User: The target is a bacterial homeodomain phBC6A51-type domain-containing protein.

Target sequence: MRLDYELAATVLAEATLEDDRTVCERHGITPRTLRNYRYRLQSDPELSLLFRERLRTLEREWANELAPAIRQAVRFLQRAAQVADPRDPRAIEAVAEALRVLSEVSMTREVLQTRLEGPPPRAN

Starting minibinder: SEEEAREEFERRLDRFASFYYRLVKLATGDEELAERKAERLKRAFRAAADVLVEQGGDPSPYRLLASALGSRSR

Predicted structure:
């Protein structure tokens, strides 16, 4: 069957950011078709170029959406910290742990943004 | 609506955790690490929400929490 390069590149890029099943259902393809696309990606420079271009676009869009989500999650935890009973160690520990996780999200996002300025990540 | 608010919180939390999963996977290439960190994120936020629900408040803490997480709409 003749390869649809635009579809394959789009699917491969989306499958890097989402789980395979969701992407396959959205595009009406089978997991076998996605697996074939991944195999073809290793040896087809036209597909590889389109994939990298599409992935970079999606990563940039996704990173731009993530920053507001992080800010809102920070505000949520700040409000939780204001309401939490300071005499309840379970409450303080729960909020502190969530804040530590958010700090990791923010640091990881910064690393990814740096990588978006350089070579694209490999497919899956 | 307390049930509706909790369901909306869980939907937004799952979406946020999914983004973090993919963020870690892209940053490290390690799917198992990405899964562990996404699950940790969900557990931490649920624990914080449970504490706020136990301590009470009006309006529902789940409604407040879902609103705060809602900056990402799709």
């Amino acid at each position: 069957m003749r390869l649809d390069y635009e579809l394959a590149a789009t699917v491969l890029a989306e499958a890097t950011l989402e789980d395979d099943r969701t992407v396959c259902e959205r595009h009406g393809i089978t997991p076998r078709t996605l697996r074939n696309y991944r195999y073809r990606l290793q040896s087809d420079p036209e597909l590889s170029l389109l994939f990298r271009e599409r992935l970079r676009t999606l990563e940039r869009e996704w990173a731009n959406e993530l920053a507001p989500a992080i800010r809102q999650a920070v505000r949520f935890l700040q409000r939780a910290a204001q309401v939490a009973d300071p005499r309840d160690p379970r409450a303080i520990e729960a909020v502190a742990e969530a804040l530590r996780v958010l700090s990791e999200v923010s640091m990881t996002r910064e690393v990814l943004q740096t990588r978006l300025e350089g070579p694209p990540p490999r497919a899956n | 609506s307390e049930e509706e608010a909790r369901e909306e919180f869980e939907r937004r939390l799952d979406r946020f955790a999914s983004f973090y999963y993919r963020l870690v996977k892209l940053a490290t290439g390690d799917e198992e690490l990405a899964e562990r960190k996404a699950e940790r994120l969900k557990r931490a936020f649920r624990a914080a929400a449970d504490v706020l629900v136990e301590q009470g408040g009006d309006p529902s803490p789940y409604r407040l929490l879902a609103s705060a997480l809602g900056s990402r709409s799709r």

All structures and effects here come from computation and interface scoring, with nothing measured experimentally.

The first mutant is p.Glu54Leu. The binder's Glu54 forms a salt bridge with the target's Arg90. What happens?

Advisor: The mutation is predicted to destabilize the complex, so the starting design remains the incumbent. Leu54 finds no lasting partner, and binder Arg72 also loses its hold on target Glu65. Leucine cannot pair with arginine's charge, which may explain part of the cost.

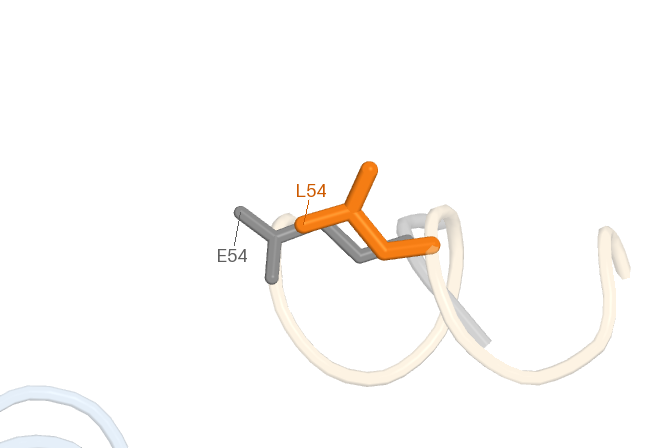
Binder mutation p.Glu54Leu, with the old binder overlaid on the new pose, the old side chain gray, the new one orange and no target residue (blue in the close-ups) near enough to draw. In every panel, a dashed line is a polar contact in that particular model; some don't hold up in repeat predictions, and the text doesn't count them.

User: What about p.Ala44Asp/p.Ala68Gln? Ala44, in the binder's second helix, rests against target Glu97 and Ala98, while Ala68, in the third, grazes target Gln72, Ala73 and Phe76.

Advisor: Computed binding goes down sharply, and the pair is dropped. No reliable pose emerges. Aspartate could crowd a tight spot and repel target Glu97, but its effect cannot be separated from the glutamine's.

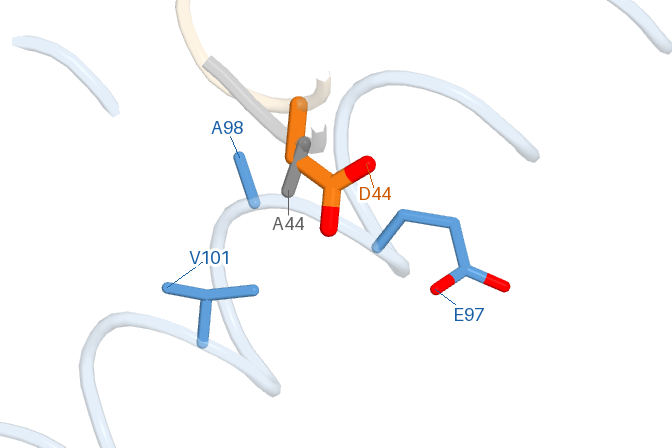
Binder p.Ala44Asp with target Glu97, Ala98 and Val101.

User: Next is p.Leu69Gln/p.Ser71Arg. Leu69 has no regular partner, and Ser71, in the binder's tail, only brushes target Ala69 and Gln72.

Advisor: The score is essentially unchanged, and the incumbent stays. Neither new side chain settles against the target, which suggests these positions are peripheral.

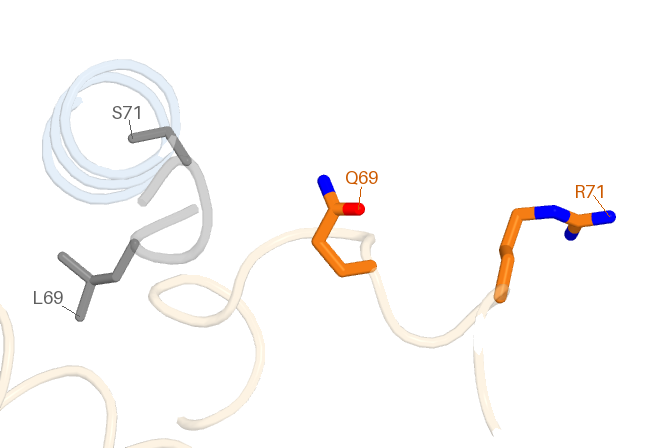
Binder p.Leu69Gln/p.Ser71Arg, with the old binder overlaid on the new pose and no target residue near enough to draw.

User: And p.Phe16Leu/p.Glu54Asp/p.Leu65Ile? Phe16, in the binder's first helix, touches target Leu102, Glu54 pairs with target Arg90, and Leu65 meets target Phe76.

Advisor: The modelled interface deteriorates, so none is kept. Ile65 still meets Phe76, but Leu16 and Asp54 lose their partners. Both are shorter than the residues they replace and may simply fall short, though neither is tested alone.

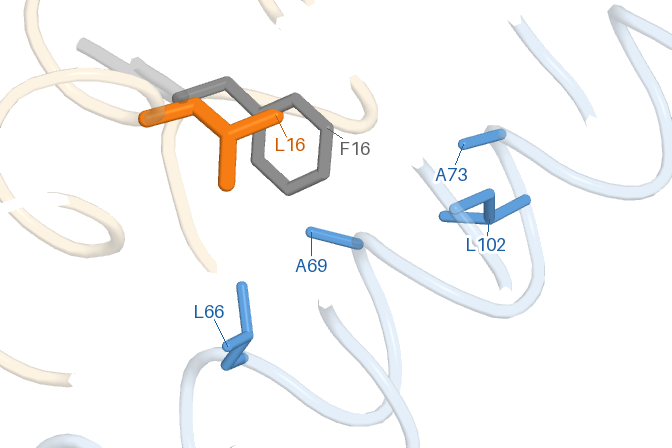
Binder p.Phe16Leu with target Leu66, Ala69, Ala73 and Leu102.

User: How does p.Pro59Ser fare? Pro59, early in the binder's third helix, has no consistent contact with the target.

Advisor: It is predicted to stabilize the complex and becomes the incumbent. Ser59 has no partner either, although binder Ala68 now lies against target Gln72. Replacing a rigid proline might let the helix settle differently, but the contacts offer no clear explanation.

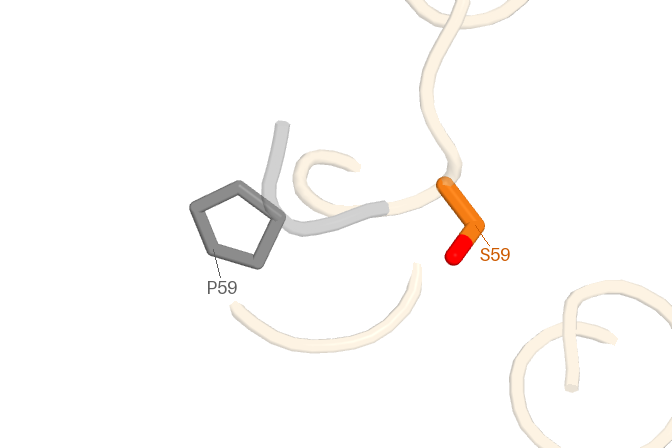
Binder p.Pro59Ser, with the old binder overlaid on the new pose and no target residue near enough to draw.

User: Then comes p.Glu54Val/p.Ser67Gly/p.Ala68Leu. Glu54 pairs with target Arg90, Ser67 skims target Gln72, and Ala68 touches target Gln72 and Ala73.

Advisor: Computed binding holds about level, and the incumbent stands. Val54 gives up the salt bridge, Gly67 remains marginal, and Leu68 reaches target Arg75 and Phe76. The new packing may offset the missing charge pair, so that bridge looks useful but dispensable.

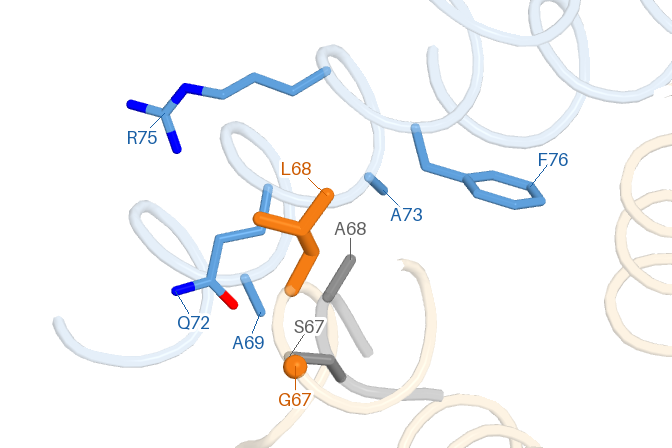
Binder p.Ser67Gly/p.Ala68Leu with target Gln72, Ala73, Arg75 and Phe76.

User: What of p.Leu41Trp/p.Pro61Val? Leu41, in the binder's second helix, leans on target Val101, and Pro61 just reaches target Phe76.

Advisor: This pair is predicted to weaken binding greatly and is discarded. It yields no trustworthy pose. Tryptophan may be too bulky for the space beside Val101, although the proline replacement could also contribute.

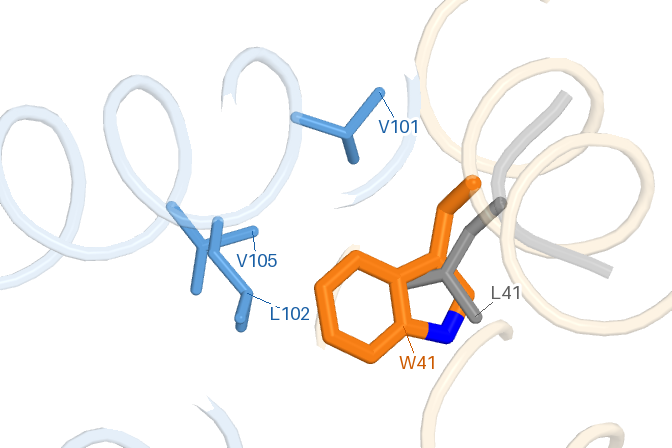
Binder p.Leu41Trp with target Val101, Leu102 and Val105.

User: Consider p.Tyr20Phe/p.Leu23Val/p.Ala44Met. In the binder's first helix, Tyr20 touches target Val105 and Leu23 touches target Leu112, while Ala44 sits against target Glu97 and Ala98.

Advisor: The mutant is far inferior by the score, and the incumbent stays. Its placement is too uncertain to read contacts from. Both mutants that enlarge Ala44 end this way, hinting at limited room, but shortening Leu23 or removing the tyrosine's hydroxyl could matter too.

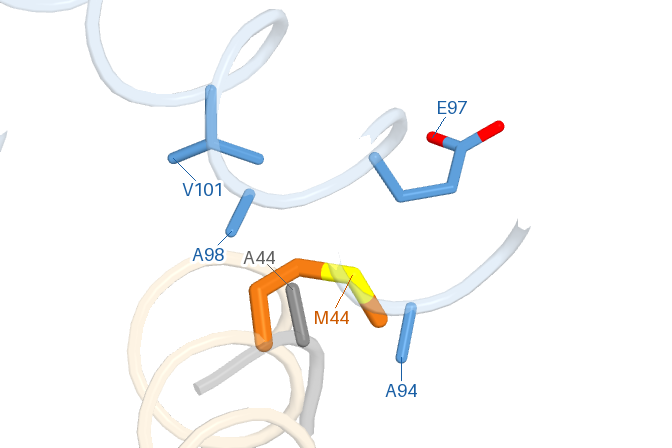
Binder p.Ala44Met with target Ala94, Glu97, Ala98 and Val101.

User: What does p.Leu64Glu do? Leu64, in the binder's third helix, lies against target Phe76.

Advisor: Computed binding goes down, so it is not adopted. Glu64 forms a salt bridge with target Arg79 but no longer covers Phe76, and binder Phe45 and Ala48 slip from target Ala98 and Ala94. In this setting, the charge pair apparently fails to repay the lost packing.

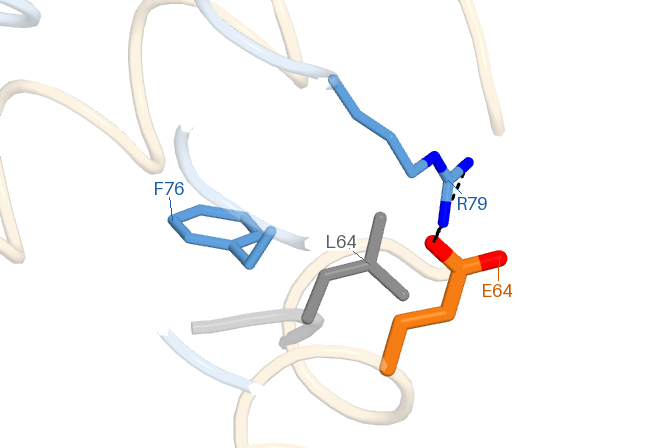
Binder p.Leu64Glu with target Phe76 and Arg79.

User: Now take p.Tyr20Phe/p.Ala27Ser/p.Ala48Leu. Tyr20 touches target Val105, the backbone of Ala27 hydrogen-bonds to target Arg115, and Ala48 touches target Ala94.

Advisor: The modelled interface deteriorates, and the incumbent remains. Phe20 meets target Glu104 and Val105, Ser27 keeps the backbone bond, and Leu48 adds target Phe76. However, binder Ala44 and Phe45 both leave target Ala98. The larger leucine may prop the second helix away, though these mutations are not separated.

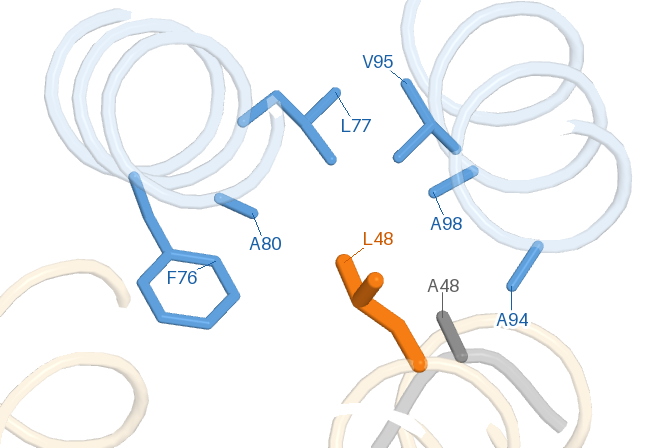
Binder p.Ala48Leu with target Phe76, Ala94, Val95 and Ala98.

User: How about p.Phe19Asp/p.Ala47Arg? Phe19, in the binder's first helix, rests on target Trp62 and Leu66, and Ala47, in the second, hardly reaches target Ala94.

Advisor: The pair is predicted to strengthen binding, and both mutations join the incumbent. Asp19 still touches Trp62 and Leu66, while Arg47 lies against Ala94, probably using its long aliphatic stem. Binder Phe16 and Phe45 gain target Ala69 and Leu77, respectively. Aspartate is an odd match for hydrophobic neighbours, and neither mutation can be credited alone.

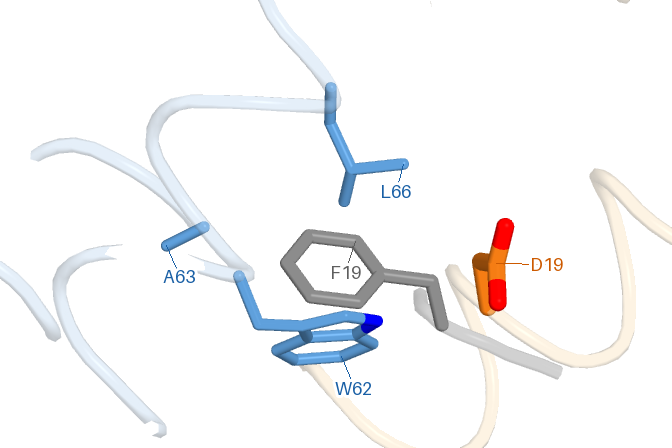
Binder p.Phe19Asp with target Trp62, Ala63 and Leu66.

User: And p.Lys25Arg? Lys25, in the binder's first helix, has no regular target partner.

Advisor: Predicted binding stays much the same, so lysine is retained. Arg25 also lacks a partner, as might be expected from a swap that preserves charge outside the contact surface.

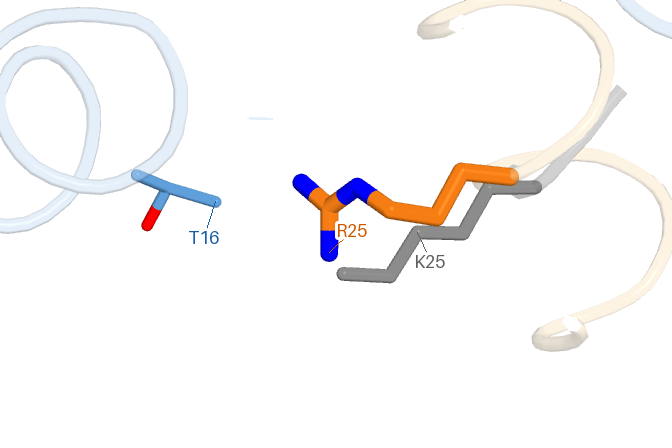
Binder p.Lys25Arg with target Thr16.

User: Next is p.Arg12Ser/p.Ala27Val/p.Gln55Glu. Arg12 makes no lasting contact, Ala27 bonds through its backbone to target Arg115, and Gln55 hydrogen-bonds to target Asp88.

Advisor: The mutant scores about even with the incumbent, which stays. Ser12 remains unengaged. Val27 keeps the backbone bond and adds target Thr108, Val111 and Leu112, while Glu55 puts a negative charge near Asp88. Better packing and repulsion may be cancelling out.

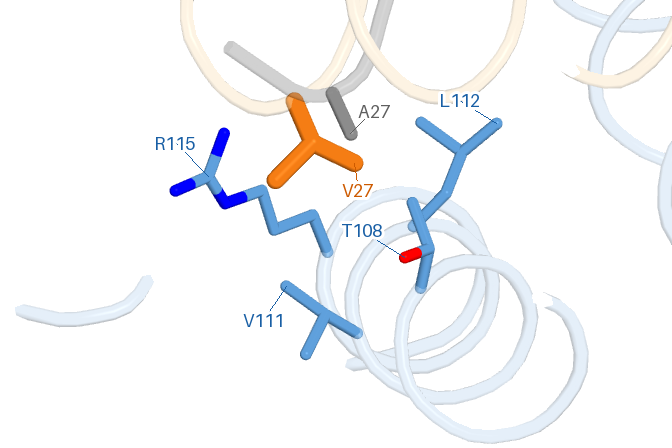
Binder p.Ala27Val with target Thr108, Val111, Leu112 and Arg115.

User: What happens with p.Arg22Leu/p.Ala27Val/p.Leu64Glu? Arg22 lies against target Leu17 and Trp62, Ala27 has its backbone bond to target Arg115, and Leu64 touches target Phe76.

Advisor: The modelled interface improves, and all three enter the incumbent. Leu22 keeps Leu17 and Trp62, a fitting environment for an uncharged side chain. Val27 again fills the space by Thr108, Val111 and Leu112 while holding Arg115. Glu64 now both bridges to target Arg79 and touches Phe76. It was unfavorable alone in an earlier design, so it may depend on context or be carried by the other mutations.

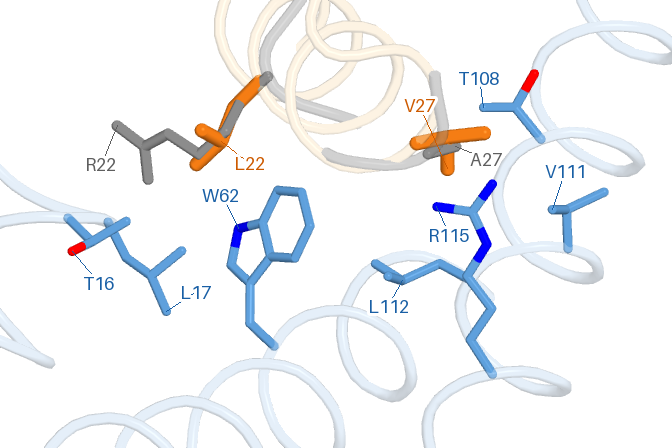
Binder p.Arg22Leu/p.Ala27Val with target Leu17, Trp62, Thr108, Val111, Leu112 and Arg115.

User: What about p.Lys37Glu? Lys37, in the binder's second helix, forms a salt bridge with target Glu104.

Advisor: Computed binding shows little change, and the incumbent keeps lysine. Glu37 sits near the like charge of Glu104 without evident penalty. The pair may be exposed enough for water to screen it.

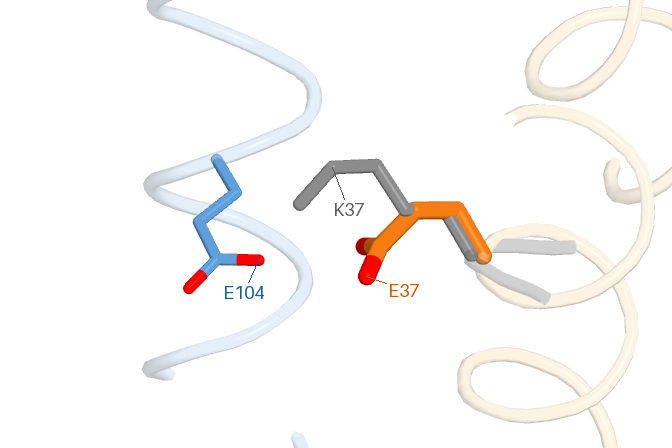
Binder p.Lys37Glu with target Glu104.

User: Then there is p.Phe16Val/p.Val27Trp/p.Glu64Phe. Phe16 touches target Ala69, Ile70 and Leu102. Val27 meets target Thr108, Val111, Leu112 and Arg115, and Glu64 engages target Phe76 and Arg79.

Advisor: This mutant is predicted to destabilize the complex severely and is set aside. Val16 reaches only target Leu66, Trp27 loses Leu112 and the backbone bond to Arg115, and Phe64 keeps Phe76 without the salt bridge. A gap at 16, crowding at 27 and the missing charge could each contribute.

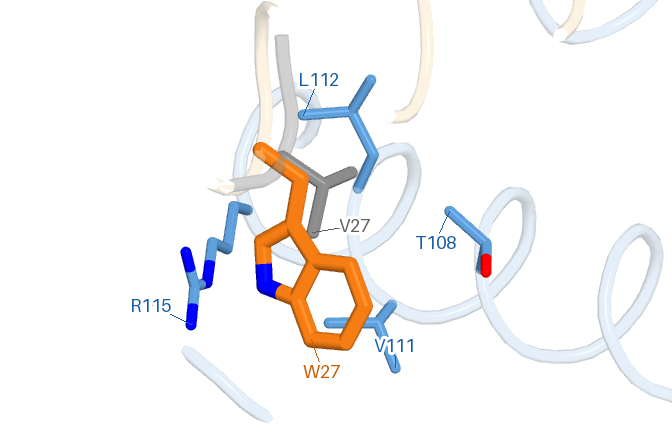
Binder p.Val27Trp with target Thr108, Val111, Leu112 and Arg115.

User: How does p.Leu26Ser do? Leu26, late in the binder's first helix, nestles among target Glu59, Trp62 and Leu112.

Advisor: It is inferior by the score, so leucine stays. Ser26 retains only Leu112. As the sole mutation, it suggests that a small polar side chain cannot fill this largely hydrophobic site.

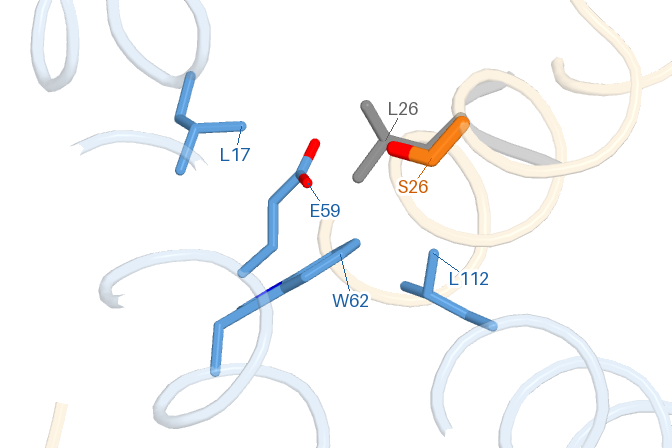
Binder p.Leu26Ser with target Leu17, Glu59, Trp62 and Leu112.

User: And p.Leu23Ile/p.Glu64Leu? Leu23 touches target Trp62, Thr108, Arg109 and Leu112, while Glu64 touches target Phe76 and pairs with target Arg79.

Advisor: The pair is predicted to weaken binding, leaving the incumbent in place. Ile23 keeps those partners and adds target Leu66, but binder Leu22 loses target Leu17 and binder Leu26 loses Trp62. Leu64 keeps Phe76 without the salt bridge. Isoleucine's branching near the backbone may disturb its neighbours, or the bridge may matter in this design.

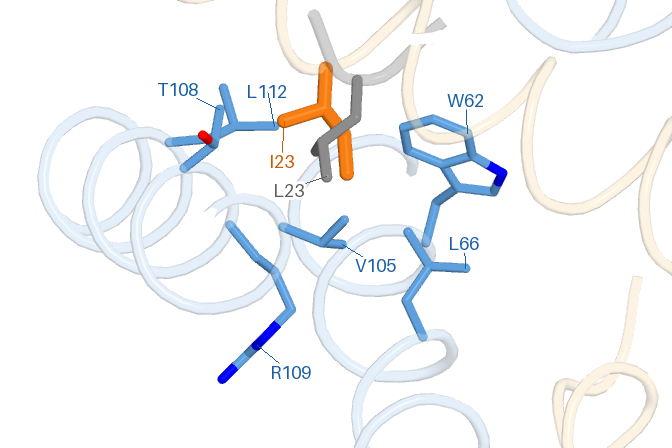
Binder p.Leu23Ile with target Trp62, Leu66, Thr108, Arg109 and Leu112.

User: What of p.Leu23Ser/p.Arg47Phe? Leu23 sits among target Trp62, Thr108, Arg109 and Leu112, and Arg47 lies against target Ala94.

Advisor: Computed binding goes down steeply, and neither mutation is kept. Ser23 holds only Trp62, whereas Phe47 preserves the Ala94 contact. The emptied space around position 23 is the likelier cause, though it is not isolated.

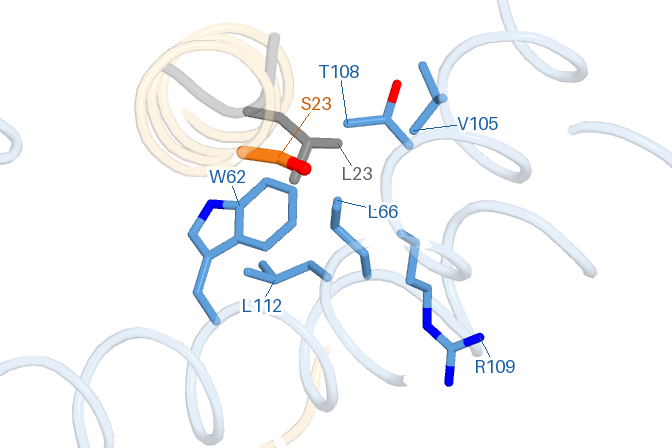
Binder p.Leu23Ser with target Trp62, Thr108, Arg109 and Leu112.

User: Which design is best overall?

Advisor: It is the incumbent, carrying p.Phe19Asp/p.Arg22Leu/p.Ala27Val/p.Ala47Arg/p.Pro59Ser/p.Leu64Glu. It is far superior to the start by the score, and its interface is predicted with confidence.

Final sequence: SEEEAREEFERRLDRFASDYYLLVKLVTGDEELAERKAERLKRAFRRAADVLVEQGGDSSPYRELASALGSRSR

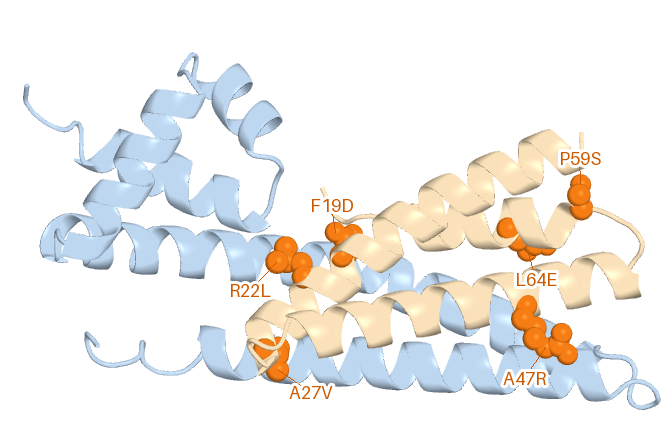
The whole final complex, with the target pale blue, the binder pale orange and side chains that differ from the start as orange spheres.

User: What does this target want from a binder?

Advisor: The predictions favor well-fitted hydrophobic side chains on the binder's first helix. Leu22, Leu23, Leu26 and Val27 cover the target patch around Leu17, Trp62, Thr108, Val111 and Leu112, with the backbone at 27 bonding to target Arg115. A large residue such as Phe16 reaches target Ala69, Ile70 and Leu102.

Along the binder's second helix, they favor leucine at 41 against target Val101 and small alanines at 44 and 48 against target Ala98 and Ala94. Binder Phe45 and Leu52 add packing but are never varied. In the third helix, serine is preferred to proline at 59, and positions 64 and 65 cover target Phe76.

Charge seems secondary. Binder Glu54 usefully pairs with target Arg90, the value of binder Glu64 pairing with target Arg79 appears to depend on context, and binder position 37 tolerates either charge.

The predictions argue against shrinking binder positions 16, 23 or 26, placing tryptophan at 27 or 41, and enlarging 44 or 48. Of these warnings, only the one for Leu26 rests on a single mutation, so the others are more tentative.